Side-chain changes in a minibinder for methylthioribulose-1-phosphate dehydratase

The target was a bacterial methylthioribulose-1-phosphate dehydratase.

Target sequence: MSTLKEQIAETIRNYHQRGWSPATSTNYSFLDENTTIWVSRSGVDKSQFSAEDFITVDKNGRPTGKYAGVKPSAETLIHCVLYELFPETKVILHSHSVFPVLMSNMYQQEVPFEGYEVQKGFAGETTHDATVRIPVFDNTQDMIDFARTLRSNQARIRHHSFIMRKHGTYAWGTSLFEAKRHLETLEYLSEVQYRNVLLK

Starting binder sequence: GPSREELRAMLKRGLAVHHEDLQAELRRLEEEEAAAEAAGGGGDPEKTRLRRLEMADVRRTIAMVQRMMREAAQV

In silico complex, binder last:
């Protein structure tokens, strides 16, 4: 029986094969039964990611226990803040792929999706007739500032995901299945919307 | 909402910006590679392997974006 840790490691390797988790970029986390945050450590080839590449951190992103001295992902604070802001969350996925980033370069504050059945892949969406709006935030290396941005803009985050402009996507859920569904829904919608813009 | 013509213009600008950002990233990685070679053969082999994986990924993404730019130019 594979553990959640092993299942997420497999997901990371699969995402690498699809070009969504290149080389050493991207980061992933989950909460265990004791609500301990496990986050991917820095500098790991995502094609070879294993369950042993997860480490524990406290709510401020500092490594804990036997992992003192192991470097977490540089974006660990984002994960910690998302668990704080959305307490039902159990799994957070961060990917780098072209289509959501391209959509974020076309819009200022959010990417709208309307009319696609696949929109129902976001928790709470029951019809294609609604407009789903995925917020876009400017990229930064200042994670304390980005954490502040997320806290100040929590109300704009309505679909368990957001896009960092020129960077990548974050998506999450109450399980690995839900987190994957949200990320993959955003990926699908972004590619379809790109292709629709080019139709004559 | 924006017209289809406006969306296409937004798409073309977004592709061009993304292409320039990717090219800059590739140049930075190439500079790191050259510096490691100048320092006596690349130093840490694992760091060199990971950098070359990143360079390969960036090159693939550049090729994809270049194809998208050609497609967009045809409409």
């Amino acid at each position: 029986m594979s553990t959640l840790k092993e299942q997420i490691a497999e997901t990371i390797r699969n995402y690498h094969q699809r070009g969504w988790s290149p080389a050493t970029s991207t980061n992933y986390s989950f909460l265990d039964e004791n609500t301990t945050i496990w986050v991917s450590r820095s500098g790991v080839d995502k094609s070879q990611f294993s369950a042993e590449d997860f480490i524990t951190v406290d709510k401020n992103g500092r490594p804990t226990g036997k992992y003192a001295g192991v470097k977490p992902s540089a974006e660990t604070l984002i994960h910690c803040v998302l668990y704080e802001l959305f307490p039902e969350t159990k799994v957070i996925l961060h990917s780098h792929s072209v289509f959501p980033v391209l959509m974020s370069n076309m819009y200022q504050q959010e990417v709208p999706f309307e009319g696609y059945e696949v929109q129902k892949g976001f928790a709470g969406e029951t019809t294609h007739d609604a407009t789903v709006r995925i917020p876009v935030f400017d990229n930064t290396q200042d994670m304390i500032d980005f954490a502040r941005t997320l806290r100040s803009n929590q109300a704009r985050i309505r679909h368990h995901s957001f896009i960092m402009r020129k960077h990548g996507t974050y998506a999450w859920g109450t399980s690995l299945f839900e987190a994957k569904r949200h990320l993959e829904t955003l990926e699908y919608l972004s590619e379809v919307q790109y292709r629709n813009v080019l139709l004559k | 909402g924006p017209s289809r013509e406006e969306l296409r213009a937004m798409l073309k600008r977004g592709l061009a910006v993304h292409h320039e950002d990717l090219q800059a990233e590739l140049r930075r990685l190439e500079e790191e590679e050259a510096a490691a070679e100048a320092a006596g053969g690349g130093g840490d082999p694992e760091k060199t392997r990971l950098r070359r994986l990143e360079m390969a990924d960036v090159r693939r993404t550049i090729a994809m974006v270049q194809r998208m730019m050609r497609e967009a130019a045809q409409v």

Nothing was measured at the bench; all structures and effects on binding are a model's predictions.

1. Thr61→Lys changed a residue in the binder's second helix that only grazed target Val98. Carrying this change, the binder was predicted to bind better than the starting design. Lys61 packed against Val98 and hydrogen-bonded to the backbone of target His96, while binder His18 and Leu53 gained contact with target Val101 and Ala23, respectively. Lysine probably suited the site because its long carbon chain could lie along the valine and bring its amine within reach of the backbone. This design became the baseline.

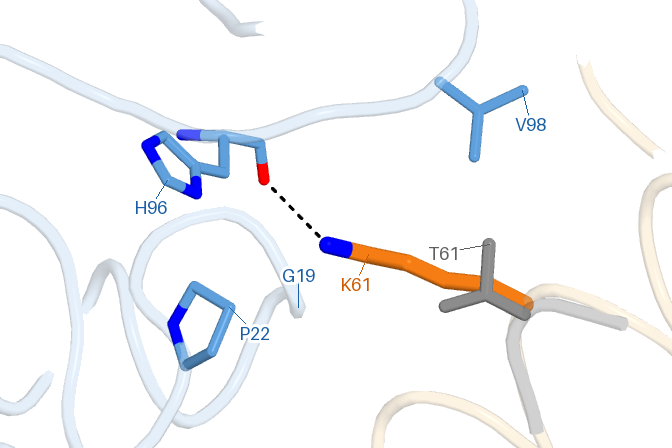
Thr61→Lys near target Gly19, Pro22, His96 and Val98, with the old side chain in gray, the new one in orange and target residues in blue. Each close-up shows one of several predicted models, with close polar atoms joined by dashes; the text follows the consensus of the predictions, so the two can differ.

2. Val17→Ile altered a first-helix residue that lightly touched target Asn105 and Lys166. In the model, the change appeared to boost binding. Ile17 now rested against Asn105, suggesting that the extra carbon closed a small gap while preserving valine's branched shape. It joined Lys61 in the baseline.

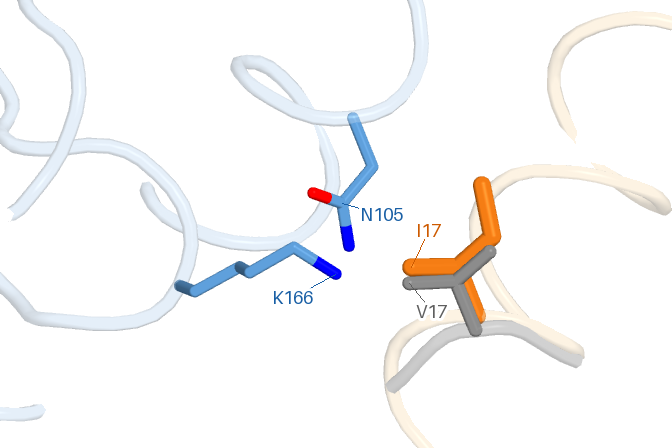
Val17→Ile beside target Asn105 and Lys166.

3. Arg4→Leu replaced an arginine early in the first helix that hydrogen-bonded to the backbone of target Asn196 and Leu199. The modelled interface after this change was plausibly as stable as the baseline's. Leu4 gave up those bonds and packed against target Val197, so nonpolar contact may have offset the polar loss. The baseline kept Arg4.

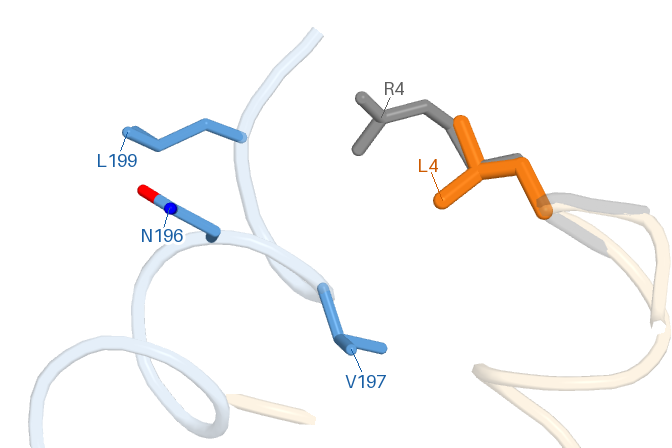
Arg4→Leu with target Asn196, Val197 and Leu199.

4. Met64→Asn changed a second-helix residue that lay against target Val98 and Phe99. Owing to this change, the complex was predicted to weaken greatly. Asn64 only brushed Val98. Binder Leu53 and Asp57 gained contacts, but the first helix lost some with target Leu102, Asn105 and Tyr107. A short, polar amide was probably a poor cover for the hydrophobic patch that methionine had reached. Met64 stayed.

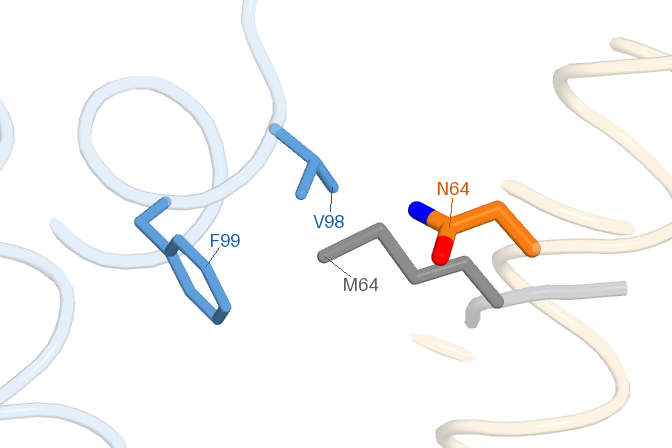
Met64→Asn next to target Val98 and Phe99.

5. Lys61→Thr restored the starting residue in the second helix, where lysine touched target Val98 and bonded to the His96 backbone. Given this change, the binder was expected to bind far worse than the baseline. Thr61 again made only glancing contact with Val98. Binder Gly14 also lost its backbone hydrogen bond to target Asn105, and binder Leu53 left target Ala23. The reversal supported the inference that this position needed lysine's reach, and Lys61 was retained.

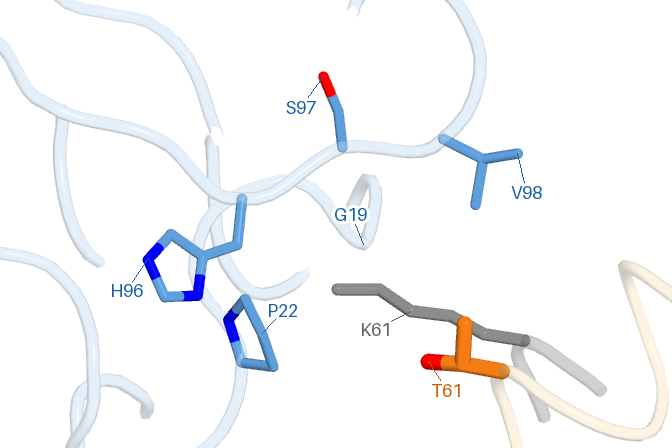
Lys61→Thr among target Gly19, Pro22, His96, Ser97 and Val98.

6. Met68→Ile replaced a second-helix residue that packed against target Val98, Phe99 and Tyr194, and whose backbone hydrogen-bonded to that tyrosine. By the prediction, the change appeared to compromise binding severely. Ile68 still touched the same residues, but without the hydrogen bond. First-helix contacts shifted too: despite some new packing, binder Arg4 and Arg8 lost their bonds to target Leu199, and binder Met10 parted from target Tyr107. Isoleucine's branching close to the backbone may have altered how the helices sat on the target. The change was dropped.

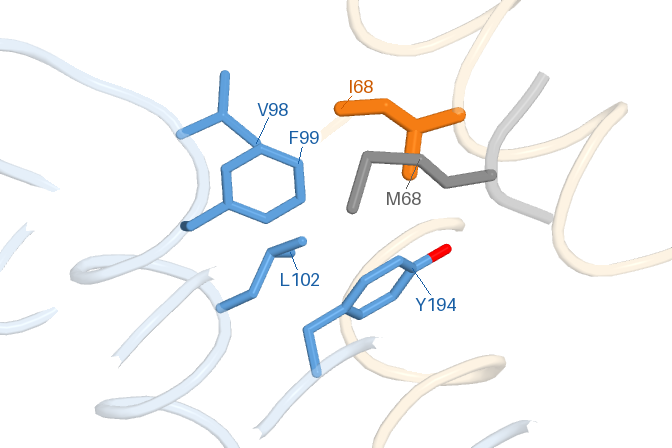
Met68→Ile with target Val98, Phe99, Leu102 and Tyr194.

7. Arg8→Leu altered a first-helix residue that lay on target Val197 and hydrogen-bonded to the backbone of Val197 and Leu199. With leucine there, the binder was predicted to bind much like the baseline. Leu8 kept the Val197 packing, while binder Arg4 traded its backbone partner, target Asn196, for Leu198 and reached target Lys200. The hydrogen bonds of Arg8 thus seemed dispensable, perhaps because Arg4 still held this segment. The baseline was unchanged.

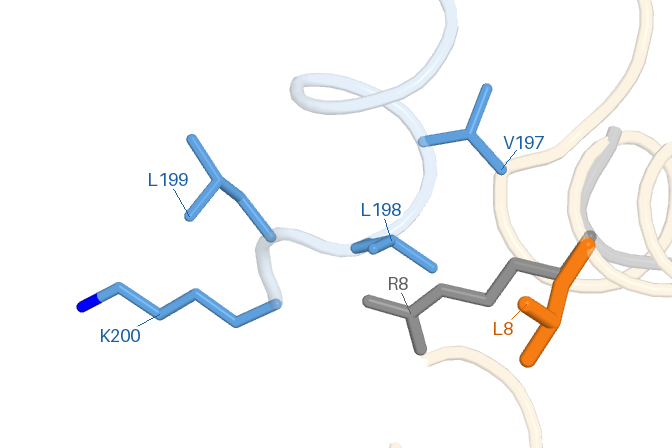
Arg8→Leu alongside target Val197, Leu198, Leu199 and Lys200.

8. Asp57→Trp changed a second-helix residue in contact with target Pro22. The computed interface afterward was plausibly about as stable as before. Trp57 kept Pro22 and extended to target His16 and Gly19, but binder Glu54 lost its hydrogen bond to target Thr24. The ring's broader contact may have been cancelled by that loss. Asp57 remained.

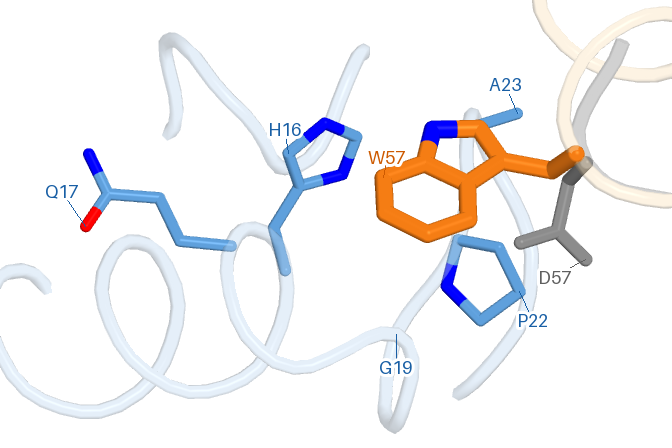
Asp57→Trp near target His16, Gln17, Gly19, Pro22 and Ala23.

9. Met10→Tyr replaced a first-helix residue nestled against target Met106 and Tyr107. As a result, the modelled complex weakened sharply relative to the baseline. Tyr10 found no lasting contact with the target. Although some contacts formed elsewhere, binder Gly14 and Ile17 lost theirs with target Asn105, and binder Arg8 no longer packed against target Val197. The rigid ring probably could not follow a surface that flexible methionine fitted. Met10 was kept.

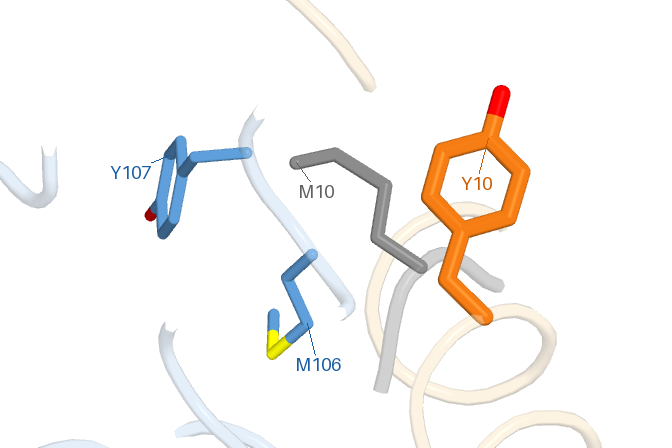
Met10→Tyr beside target Met106 and Tyr107.

10. Met68→Leu returned to the second-helix methionine that covered target Val98, Phe99 and Tyr194. With this change, the model indicated, the binder would likely bind far worse than the baseline. Leu68 retained Phe99 and Tyr194 but lost Val98 and the backbone hydrogen bond. First-helix contacts rearranged again, with binder Met10 leaving target Tyr107 and binder Leu11 leaving target Leu102. Since leucine and isoleucine both fared poorly, the site seemed to need methionine's long, unbranched shape as well as its hydrophobicity. Met68 stayed.

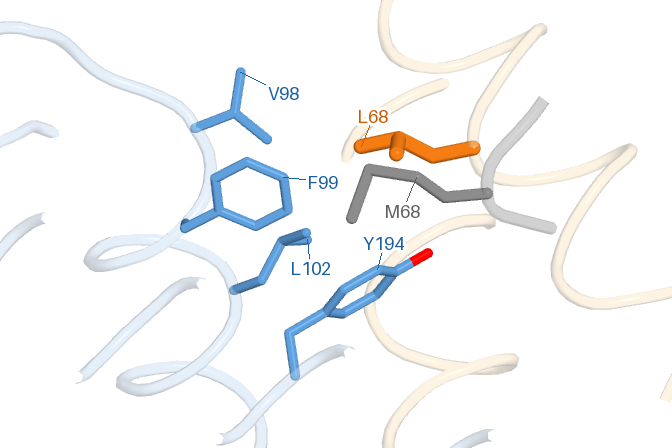
Met68→Leu among target Val98, Phe99, Leu102 and Tyr194.

11. Leu15→Tyr changed a first-helix residue that sat against target Leu102. Carrying the tyrosine, the binder was predicted to bind much worse than the baseline. The model could not place it reliably on the target, so no contacts explained the result. One possibility was that the larger, hydroxyl-bearing ring did not fit leucine's space. The change was discarded.

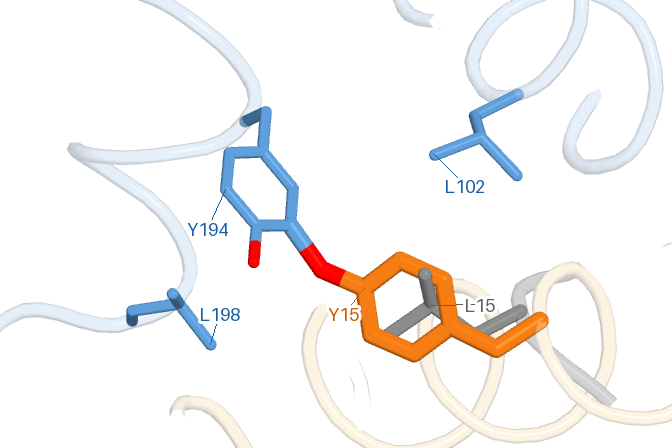
Leu15→Tyr with target Leu102, Tyr194 and Leu198.

12. Arg4→Ile again replaced the first-helix arginine bonded to the backbone of target Asn196 and Leu199. In the calculation, the change appeared neutral for binding. Ile4 settled against target Val197, as leucine had, suggesting that nonpolar packing and backbone hydrogen bonding served about equally here. Arg4 remained in the baseline.

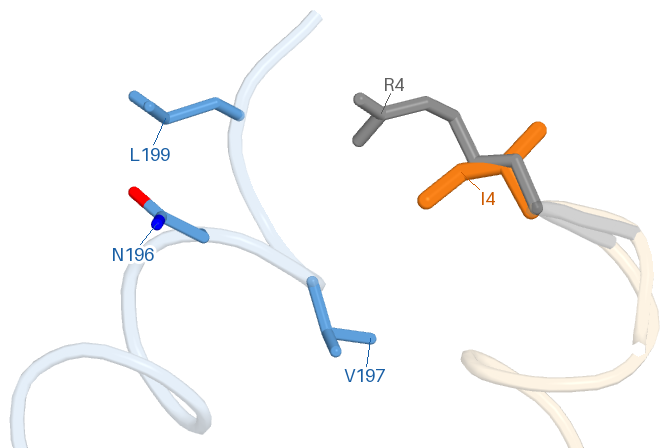
Arg4→Ile near target Asn196, Val197 and Leu199.

13. Arg49→Phe altered a second-helix residue that formed a salt bridge with target Asp45. After the change, the predicted interface was plausibly less stable than the baseline's. Phe49 scarcely reached Asp45. The likely cause was the lost charge pairing, which an uncharged ring could not replace. Arg49 was retained.

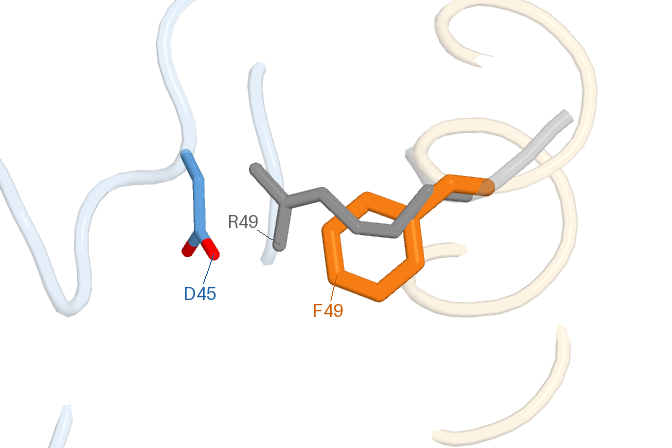
Arg49→Phe next to target Asp45.

14. His18→Phe replaced a first-helix residue that leaned on target Val98 and Val101. With this change, the complex was predicted to hold about as well as the baseline. Phe18 kept those contacts and added target Leu102, and binder Arg60 bonded to the backbone of target Gly19. However, binder Leu53 left target Ala23, and hydrogen bonds to target Thr24 and Tyr194 disappeared. Gains and losses may have balanced, and the change was not carried forward.

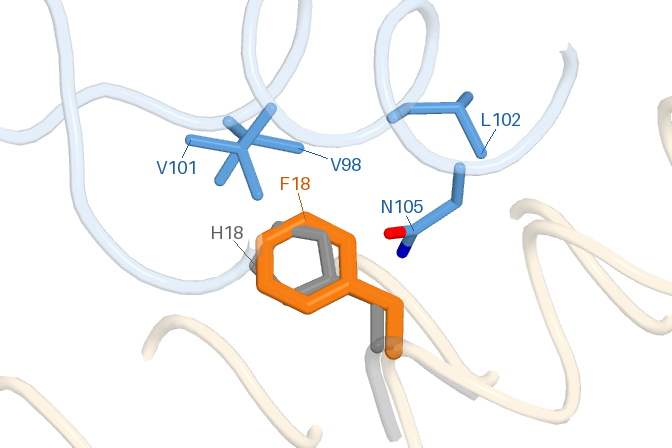
His18→Phe with target Val98, Val101, Leu102 and Asn105.

15. His18→Thr changed the same first-helix histidine lying against target Val98 and Val101. Given threonine, the binder was expected to bind better than the baseline. Thr18 exchanged that packing for a hydrogen bond to target Asn105, which lost its bond to the binder's Gly14 backbone. Binder Glu54 replaced Leu53 against target Ala23, and binder Asp21 lost its salt bridge to target Lys166. As phenylalanine had brought no gain, a small polar partner for Asn105 may have suited the site better than a ring, although the mixed contact shifts left the cause uncertain. The change was kept.

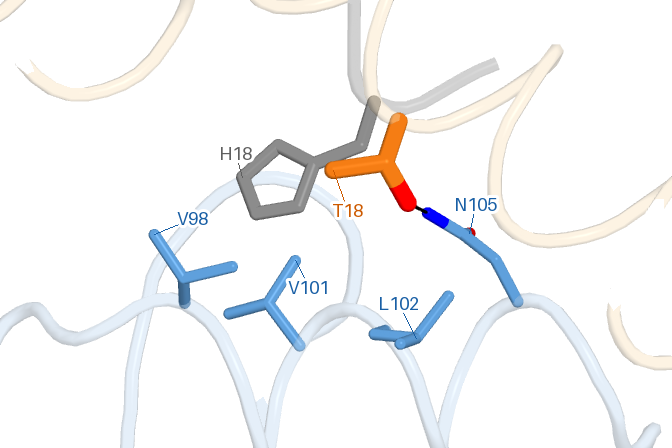
His18→Thr beside target Val98, Val101, Leu102 and Asn105.

The best design overall carried Val17→Ile/His18→Thr/Thr61→Lys. It was predicted to bind far better than the starting design, and its interface was modelled with confidence.

Final binder sequence: GPSREELRAMLKRGLAITHEDLQAELRRLEEEEAAAEAAGGGGDPEKTRLRRLEMADVRRKIAMVQRMMREAAQV

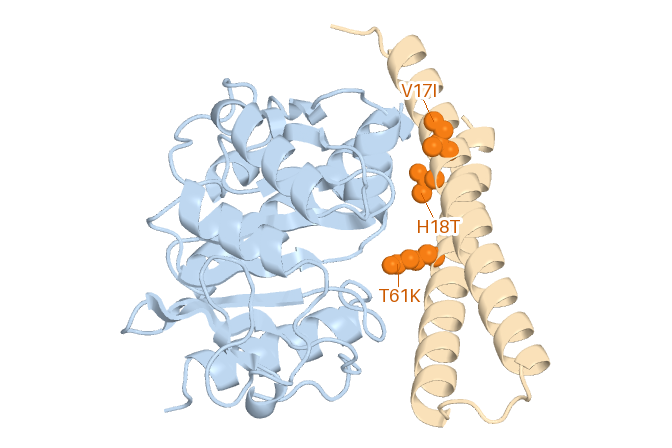
The whole final complex, with the target in pale blue, the binder in pale orange and the side chains changed by Val17→Ile/His18→Thr/Thr61→Lys as orange spheres.

The predictions favored a closely fitted hydrophobic center: binder Met64 and Met68 over target Val98 and Phe99, binder Met10 against target Met106 and Tyr107, and binder Leu15 on target Leu102. Binder Leu11 also lay in this center but was never varied. Around it, they favored a long hydrogen-bond donor at binder position 61 for the target's His96 backbone, isoleucine at 17 and a small hydroxyl side chain at 18 for target Asn105, and a positive charge at 49 opposite target Asp45.

Binder positions 4 and 8 accepted aliphatic residues, and 18 and 57 accepted larger rings, without predicted gain. The predictions argued against tyrosine at 10 or 15, a short polar residue at 61 or 64, branched substitutes for Met68, and an uncharged ring at 49.